# Exploring a nanobody interface with 7,8-dihydroneopterin aldolase

The starting design is a 122-residue nanobody modelled against a mostly helical patch of bacterial 7,8-dihydroneopterin aldolase, an enzyme of folate biosynthesis. All structures here are predicted, and every verdict on binding is computed from them rather than measured.

Target sequence: MRARRGADGGPGYRGAVTVTVELYGLEVAGAHGVEEEERRRPQPFLYDLWLEVPDAATSDRLEATVDYRDVVSCVQEVSAGRQFQLLEAMAAAVADALVDGFELEAARVRVRKPSVRLEASVEWTAATVERRRP

Starting nanobody: EVQLQASGGGFVQPGGSLRLSCAASGATRSRPLMGWFRQAPGKEREFVSAIGSRFTDTHYYADSVKGRFTISRDNSKNTVYLQMNSLRAEDTATYYCAWLSNVSALDEADYWGQGTQVTVSS

Co-folded model of the target and the binder:
Amino acid sequence: MRARRGADGGPGYRGAVTVTVELYGLEVAGAHGVEEEERRRPQPFLYDLWLEVPDAATSDRLEATVDYRDVVSCVQEVSAGRQFQLLEAMAAAVADALVDGFELEAARVRVRKPSVRLEASVEWTAATVERRRP
Amino acid sequence: EVQLQASGGGFVQPGGSLRLSCAASGATRSRPLMGWFRQAPGKEREFVSAIGSRFTDTHYYADSVKGRFTISRDNSKNTVYLQMNSLRAEDTATYYCAWLSNVSALDEADYWGQGTQVTVSS
């Protein structure tokens, strides 16, 4: 592999390296679901996050990355602030809030519902949404 | 521990306006929502409005106040506001601010500040 680093991007080059910060299995209780009985009390949902951060691989600075504690707080606010019916809507709302609140290049969000009731045994259902900064 | 101080109540004529403030100190980001409740004499405490405490601008209003009340926050001051316009006699109550865990449990606020009295009388 041969690449002339200075010739391909010069100072501030970002096209060759993308860093994804990941968080898996964030459990947030929320009153979400299609049926009204599901929305009467919180149930557990699991969030998996893939956050593309700008230029984090070329800087070893805390300011150049996301703080996991703030990410958790953001997800909790989105979940607490609405009663969603669909996992797709939940994932989209969280992805939007993360892209806007942390100036990410992109956020991919999967919301898993482990308490789903079907005639067959299912561990969980999920929806995944990705939002990219325009 | 979160400490909440509500202020801005007073006497106003029907159709008037008031702005309530709730200043928070301590661990102000330990709950996802901040909100307002009210209690009139002889009645149960009822939800008025809520807002995301830090990151989201999602706003919630009880049906009885939609279009008349506006909730907002100033993160630089750790303060939440309730602008109350077009006040009516039935808005007379003690108004409380609170930290909330989610919109599905709005009547189960985690922590309450002292209330501020709003009186609307002709």
């Amino acid at each position: 592999m041969r690449a002339r680093r200075g010739a391909d991007g010069g100072p501030g080059y970002r096209g060759a390296v993308t860093v994804t910060v990941e968080l898996y299995g964030l459990e947030v209780a929320g009153a979400h679901g299609v049926e009204e009985e599901e929305r009467r009390r919180p149930q557990p949902f699991l969030y998996d996050l893939w956050l593309e951060v700008p230029d984090a691989a070329t800087s070893d600075r805390l300011e150049a990355t996301v703080d996991y504690r703030d990410v958790v707080s953001c997800v909790q606010e989105v979940s607490a602030g609405r009663q969603f019916q669909l996992l797709e809507a939940m994932a989209a709302a969280v992805a939007d809030a993360l892209v806007d609140g942390f100036e990410l290049e992109a956020a991919r969000v999967r919301v898993r519902k482990p308490s789903v009731r079907l005639e067959a045994s299912v561990e969980w259902t999920a929806a995944t949404v990705e939002r990219r900064r325009p | 521990e979160v400490q909440l101080q509500a202020s801005g109540g007073g006497f106003v004529q029907p159709g008037g306006s008031l702005r309530l403030s709730c200043a928070a100190s301590g661990a102000t980001r330990s709950r996802p929502l901040m909100g307002w409740f009210r209690q009139a004499p002889g009645k149960e405490r009822e939800f008025v409005s809520a807002i995301g405490s830090r990151f989201t601008d999602t706003h919630y209003y009880a049906d009885s106040v939609k279009g008349r009340f506006t909730i907002s926050r100033d993160n630089s001051k750790n303060t939440v506001y309730l602008q109350m316009n077009s006040l009516r006699a039935e808005d007379t109550a003690t108004y409380y601010c609170a930290w909330l865990s989610n919109v599905s449990a709005l009547d189960e606020a985690d922590y309450w500040g002292q209330g501020t009295q709003v009186t609307v009388s002709s």

Numbering is sequential along each chain and follows no antibody scheme. The nanobody's CDR2 loop gathers around target Glu77, which takes hydrogen bonds from Ser53, the Thr56 side chain and the backbone of residues 54 to 56. Binder Arg54 forms a salt bridge with target Asp70, and binder Phe55 lies along the helix between these acids. Further along, CDR1, CDR3 and framework Tyr60 cover the target's stretch from Gln76 to Gln83.

Each mutant is built on the best design so far, the incumbent, and compared with it.

## F55P

Proline replaces binder Phe55, whose ring rests against target Asp70, Ser73, Cys74, Glu77 and Phe102 while its backbone hydrogen-bonds to Glu77. The substitution is predicted to be deleterious, and the mutant has no reliable pose. Proline lacks both the aromatic ring and a backbone NH, so it probably sacrifices packing and hydrogen bonding together.

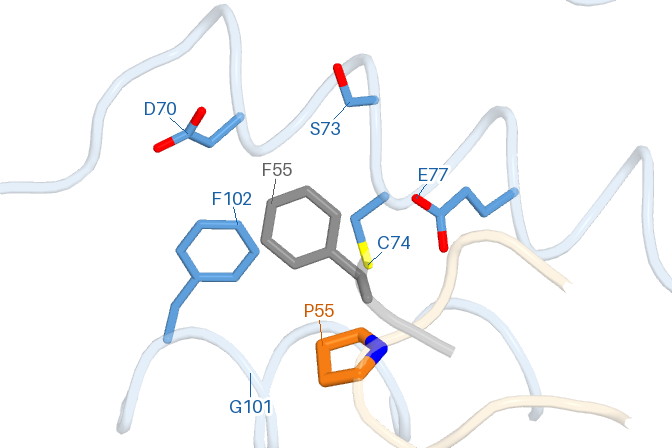
F55P laid onto the incumbent's pose, with the old side chain gray, the new one orange and target residues, including Cys74, Glu77 and Phe102, blue. In every panel, a dashed line is a polar contact in that particular model; the text goes by what most predictions agree on, which may be fewer bonds.

## F55L

Leucine takes the place of the same ring beside target Cys74 and Phe102. The predicted effect is negative, with no dependable placement of the nanobody. Since leucine keeps the backbone NH and is hydrophobic, the result suggests that this patch needs a broader, flatter side chain.

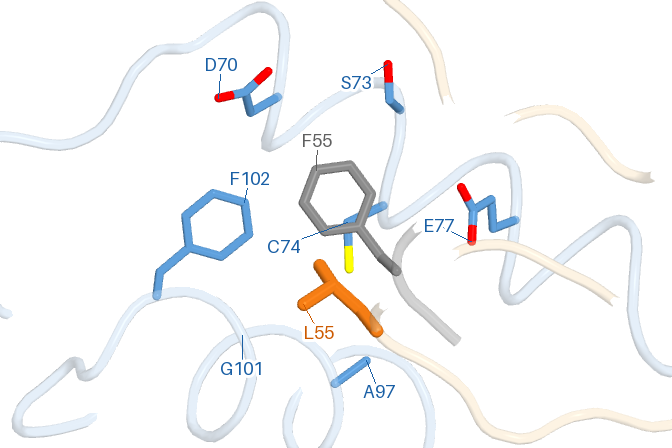
F55L overlaid on the incumbent's pose near target Cys74, Glu77, Ala97 and Phe102.

## F55Y

Tyrosine adds a hydroxyl to the binder's Phe55 ring where it lies against the target helix. This is predicted to diminish binding, and the pose is uncertain. Aromatic character alone seems insufficient: the hydroxyl may land where it has little room or no partner.

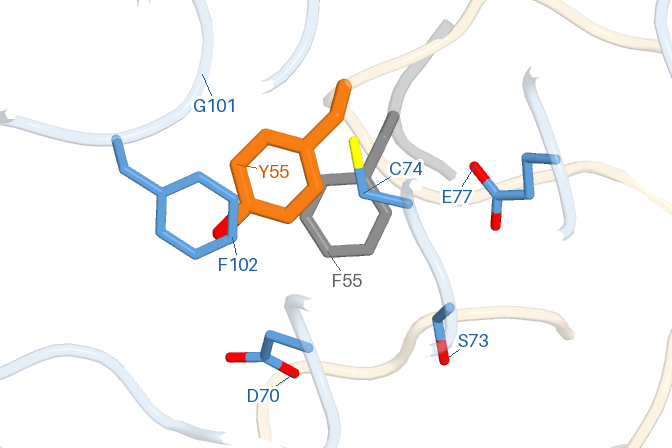
F55Y among target Asp70, Ser73, Cys74, Glu77, Gly101 and Phe102.

## S53K

Binder Ser53, which hydrogen-bonds to target Glu77, becomes lysine. The change is predicted to be harmful, and no clear binding geometry emerges. Although lysine complements the acid's charge, it may be too long for a loop that already fits closely around Glu77.

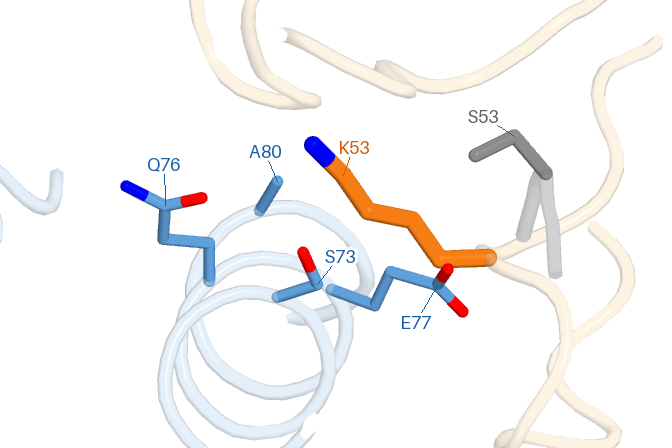
S53K placed on the incumbent's pose beside target Ser73, Gln76, Glu77 and Ala80.

## T56K

Lysine replaces binder Thr56, which touches target Val78 and hydrogen-bonds to Glu77 through both backbone and side chain. The predicted effect is negative. With no trustworthy pose, the reason is an inference: a flexible positive charge probably cannot replace a short, well-placed hydroxyl.

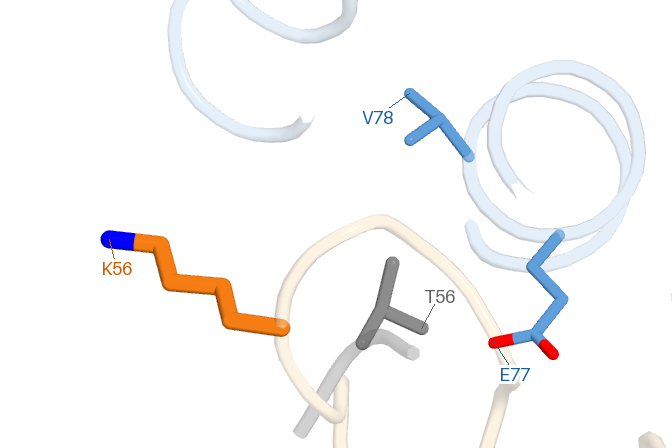
T56K laid onto the incumbent's pose with target Glu77 and Val78.

## S53N and S104K

Two binder serines change: Ser53, a partner of target Glu77, and Ser104, which rests on target Gln83. Together the substitutions are predicted to be deleterious. The mutant cannot be placed reliably, and either change could be responsible.

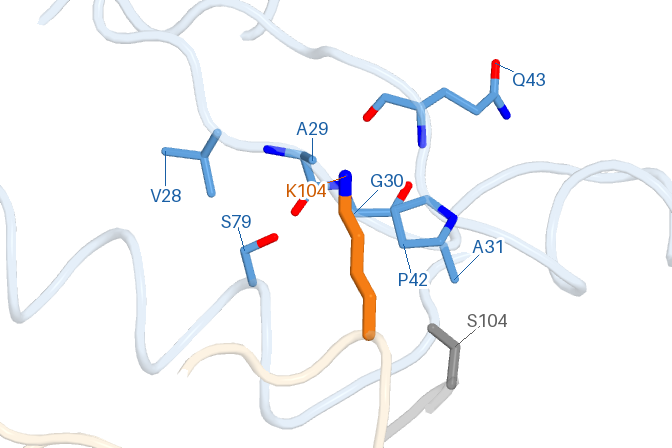
S104K overlaid on the incumbent's pose near target Ala31, Pro42, Gln43 and Ser79.

## P32A, S53D, F55L and S101G

Binder Pro32 sits against target Gln76, Glu77 and Ala80, while Ser53 and Phe55 engage target Glu77 and Ser101 grazes target Ala80. Replacing all four is predicted to diminish binding and leaves the pose unresolved. F55L is unfavorable alone, and an aspartate beside Glu77 could add repulsion.

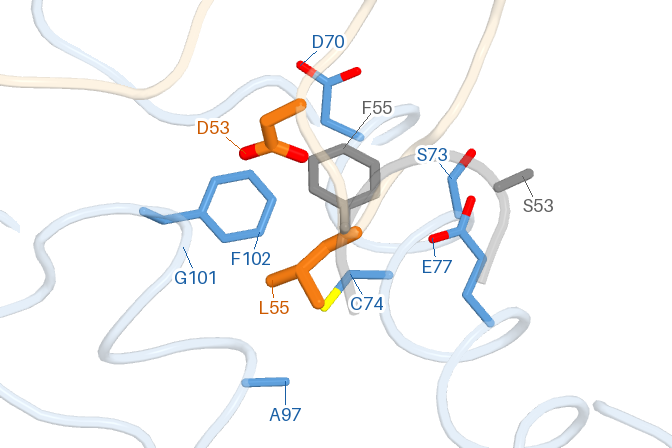
F55L and S53D with target residues including Asp70, Cys74, Glu77 and Phe102.

## L33I, G52P, S101F and V103L

Binder Leu33 leans on target Ala80, while Gly52 and Ser101 just reach target Glu77 and Ala80, respectively. Binder Val103 shares a backbone hydrogen bond with target Ala80 and contacts Gly81 and Arg82. The combination is predicted to be harmful, with no convincing pose. Proline might distort CDR2, or the larger CDR3 side chains might crowd the surface.

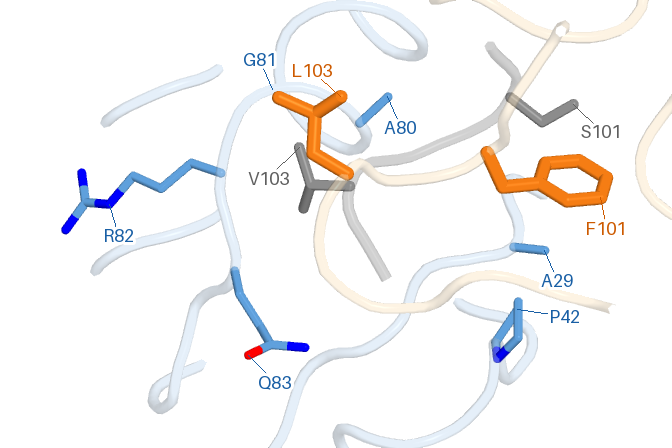
V103L and S101F near target Pro42, Ala80, Gly81, Arg82 and Gln83.

## L33R, S53T, F55S and S101E

This mutant puts charges at binder Leu33 and Ser101, both next to target Ala80, and alters Ser53 and Phe55, both partners of target Glu77. Its predicted effect is negative, so the starting design remains the incumbent. No reliable pose is available, though losing the large ring is a plausible contributor.

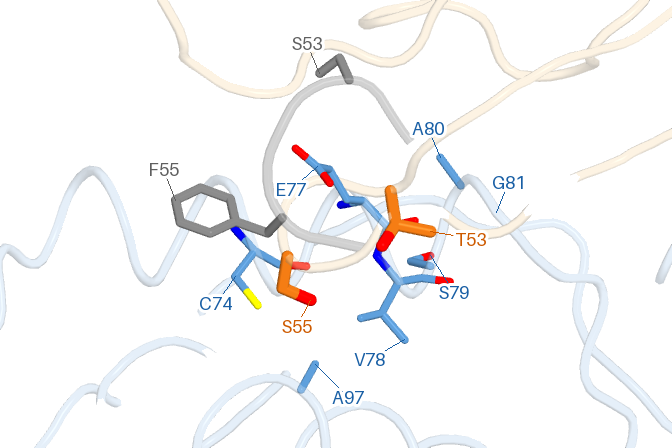
F55S and S53T placed on the incumbent's pose near target Cys74, Glu77, Val78 and Ala80.

## S30N

Binder Ser30, in CDR1, has no steady contact with the target and becomes asparagine. The substitution is predicted to boost binding greatly, and this mutant becomes the incumbent. Asn30 forms a hydrogen bond with target Gln76. Its longer amide side chain probably spans a gap that serine cannot, adding an attachment point without altering the CDR2 sequence.

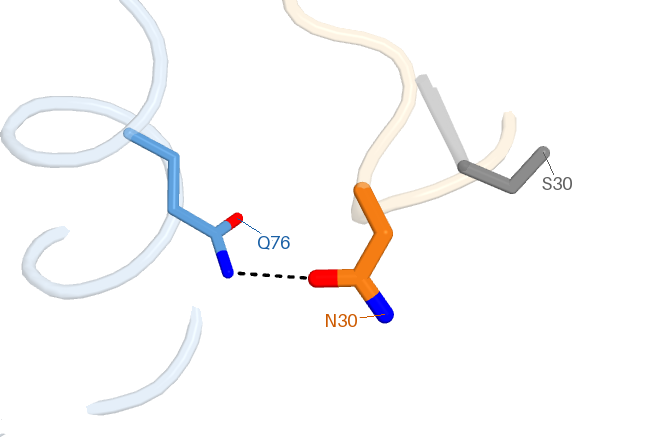
S30N with target Gln76.

## R31I, F55W, V103A and S104A

In the incumbent, Arg31 has no steady partner and Phe55 occupies its patch on the target helix. Binder Val103 contacts target Ala80 through Arg82, while Ser104 skims target Ala31 and Gln83. The set is predicted to be beneficial, and all four substitutions are carried forward.

Trp55 keeps the phenylalanine's contacts, reaches target Gly101 and hydrogen-bonds to target Ser73. The indole's larger face and NH donor plausibly suit this partly polar patch. Ala103 retains the backbone bond to target Ala80, Ala104 settles on target Gln83, and Ile31 makes no steady contact. Binder Leu33 loses its packing against target Ala80. Tryptophan is an attractive explanation for the gain, but this mutant does not isolate it.

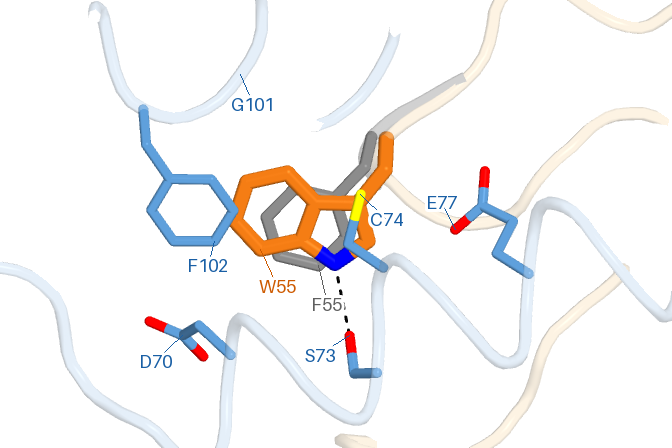
F55W among target Asp70, Ser73, Cys74, Glu77, Gly101 and Phe102.

## L33S, R54E, S101G and A103K

Binder Arg54 supplies a salt bridge to target Asp70 and a backbone bond to Glu77. Binder Ala103 lies against target Ala80 and Gly81, a region that Leu33 and Ser101 only brush. The four substitutions are predicted to be strongly deleterious, and the pose becomes unreliable. Glutamate would likely repel Asp70, and lysine may fit poorly at the close backbone contact.

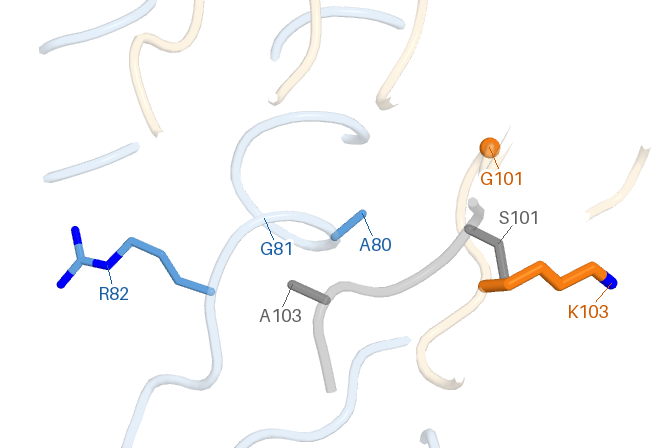
A103K and S101G laid onto the incumbent's pose beside target Ala80, Gly81 and Arg82.

## W55F and S101T

Binder Trp55, whose contacts include target Ser73 and Gly101, reverts to phenylalanine, and binder Ser101, at the edge of target Ala80, becomes threonine. The predicted effect is strongly negative.

Phe55 loses the Ser73 hydrogen bond and the Gly101 contact, while Thr101 still only grazes Ala80. Binder Leu33 regains its packing on Ala80 and Tyr60 bonds to the backbone of target Arg82, apparently without compensating. This strengthens the case for tryptophan, although S101T could share the blame.

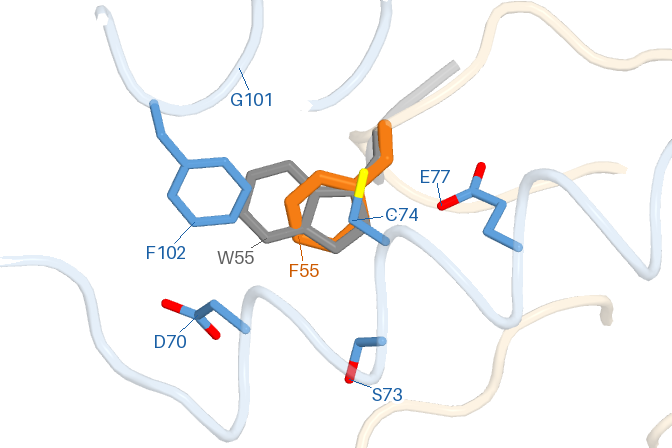
W55F with target Asp70, Ser73, Cys74, Glu77, Gly101 and Phe102.

## R29Q and N30R

In the incumbent, Arg29 forms a salt bridge with target Asp70 and a backbone hydrogen bond to Ser73, while lying against the target's similarly charged Arg69. Binder Asn30 bonds to target Gln76. Changing both is predicted to diminish binding sharply, and no dependable pose results. The pair probably gives up the salt bridge and the amide's fit with Gln76 at once.

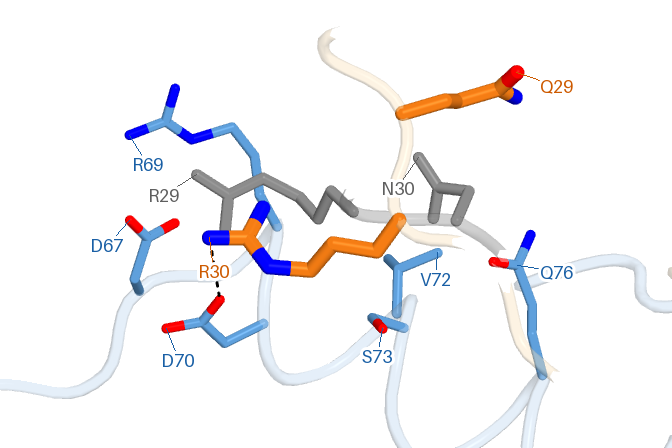
R29Q and N30R near target Arg69, Asp70, Ser73 and Gln76.

## R29D and L33P

Aspartate replaces binder Arg29, a partner of target Asp70, and proline replaces binder Leu33, which lightly touches target Ala80 and Gly81. This mutant is predicted to be very harmful, and its placement is uncertain. An acid might suit target Arg69, but it would also face Asp70. Proline could separately disturb the end of CDR1.

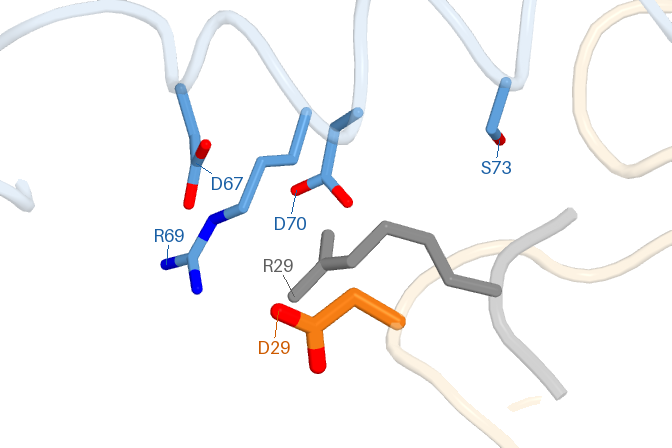
R29D overlaid on the incumbent's pose with target Asp67, Arg69, Asp70 and Ser73.

## S53N and N102S

In the incumbent, Ser53 hydrogen-bonds to target Glu77 through its backbone, and Asn102 makes glancing contact with target Ala31, Pro42 and Ala80. The pair is predicted to be helpful, and both substitutions are kept.

Asn53 preserves the backbone bond, and Ser102 only brushes Ala80. Elsewhere, binder Thr58 comes to rest on target Gly81, and Arg29 loses its backbone bond to target Ser73. These shifts do not clearly explain the gain. S53N fares differently here than alongside S104K, so its companion substitution or the surrounding design probably matters.

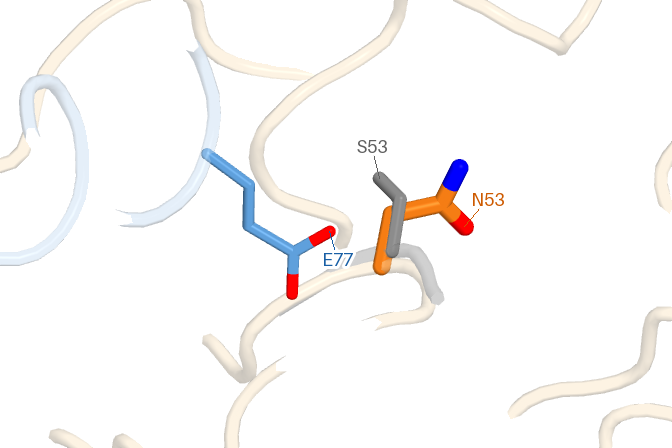
S53N with target Glu77.

## The final design

The best design carries S30N, R31I, S53N, F55W, N102S, V103A and S104A. It is predicted to bind far better than the start, and its interface is modelled with confidence.

Final nanobody: EVQLQASGGGFVQPGGSLRLSCAASGATRNIPLMGWFRQAPGKEREFVSAIGNRWTDTHYYADSVKGRFTISRDNSKNTVYLQMNSLRAEDTATYYCAWLSSAAALDEADYWGQGTQVTVSS

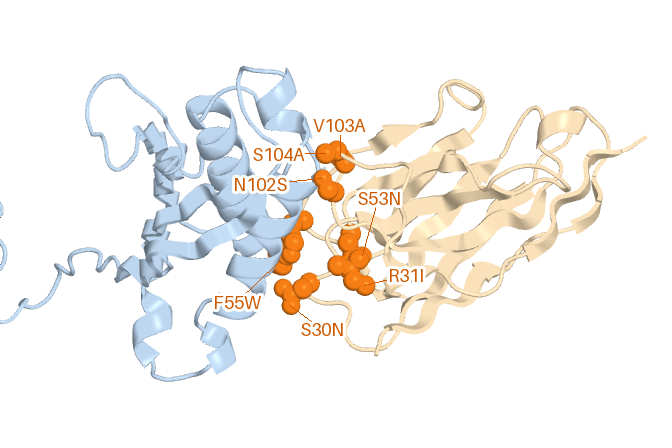
The final complex, with the target pale blue, the binder pale orange and side chains that differ from the start shown as orange spheres.

## What this target wants from a binder

The predictions favor a CDR2 loop that surrounds target Glu77 with backbone hydrogen bonds from residues 53 to 56 and the hydroxyl of Thr56. At binder position 55, the best designs carry tryptophan, which covers target Cys74, Gly101 and Phe102 and bonds to Ser73. Proline, leucine and tyrosine all fall short of phenylalanine there.

Around this core, the favored designs present arginines at binder positions 29 and 54 to target Asp70. Asparagine at binder position 30, reaching target Gln76, is the one gain traced to a single substitution. At the target's Ala80 to Gln83 stretch, alanines at binder positions 103 and 104 appear sufficient, with Thr58 and Tyr60 resting on target Gly81.

The predictions argue against lysine at binder positions 53 or 56, despite the nearby negative charge. Less directly, since the evidence comes from combined substitutions, they discourage acids at 29, 53 or 54, prolines at 33 or 52, and long side chains at 103 or 104.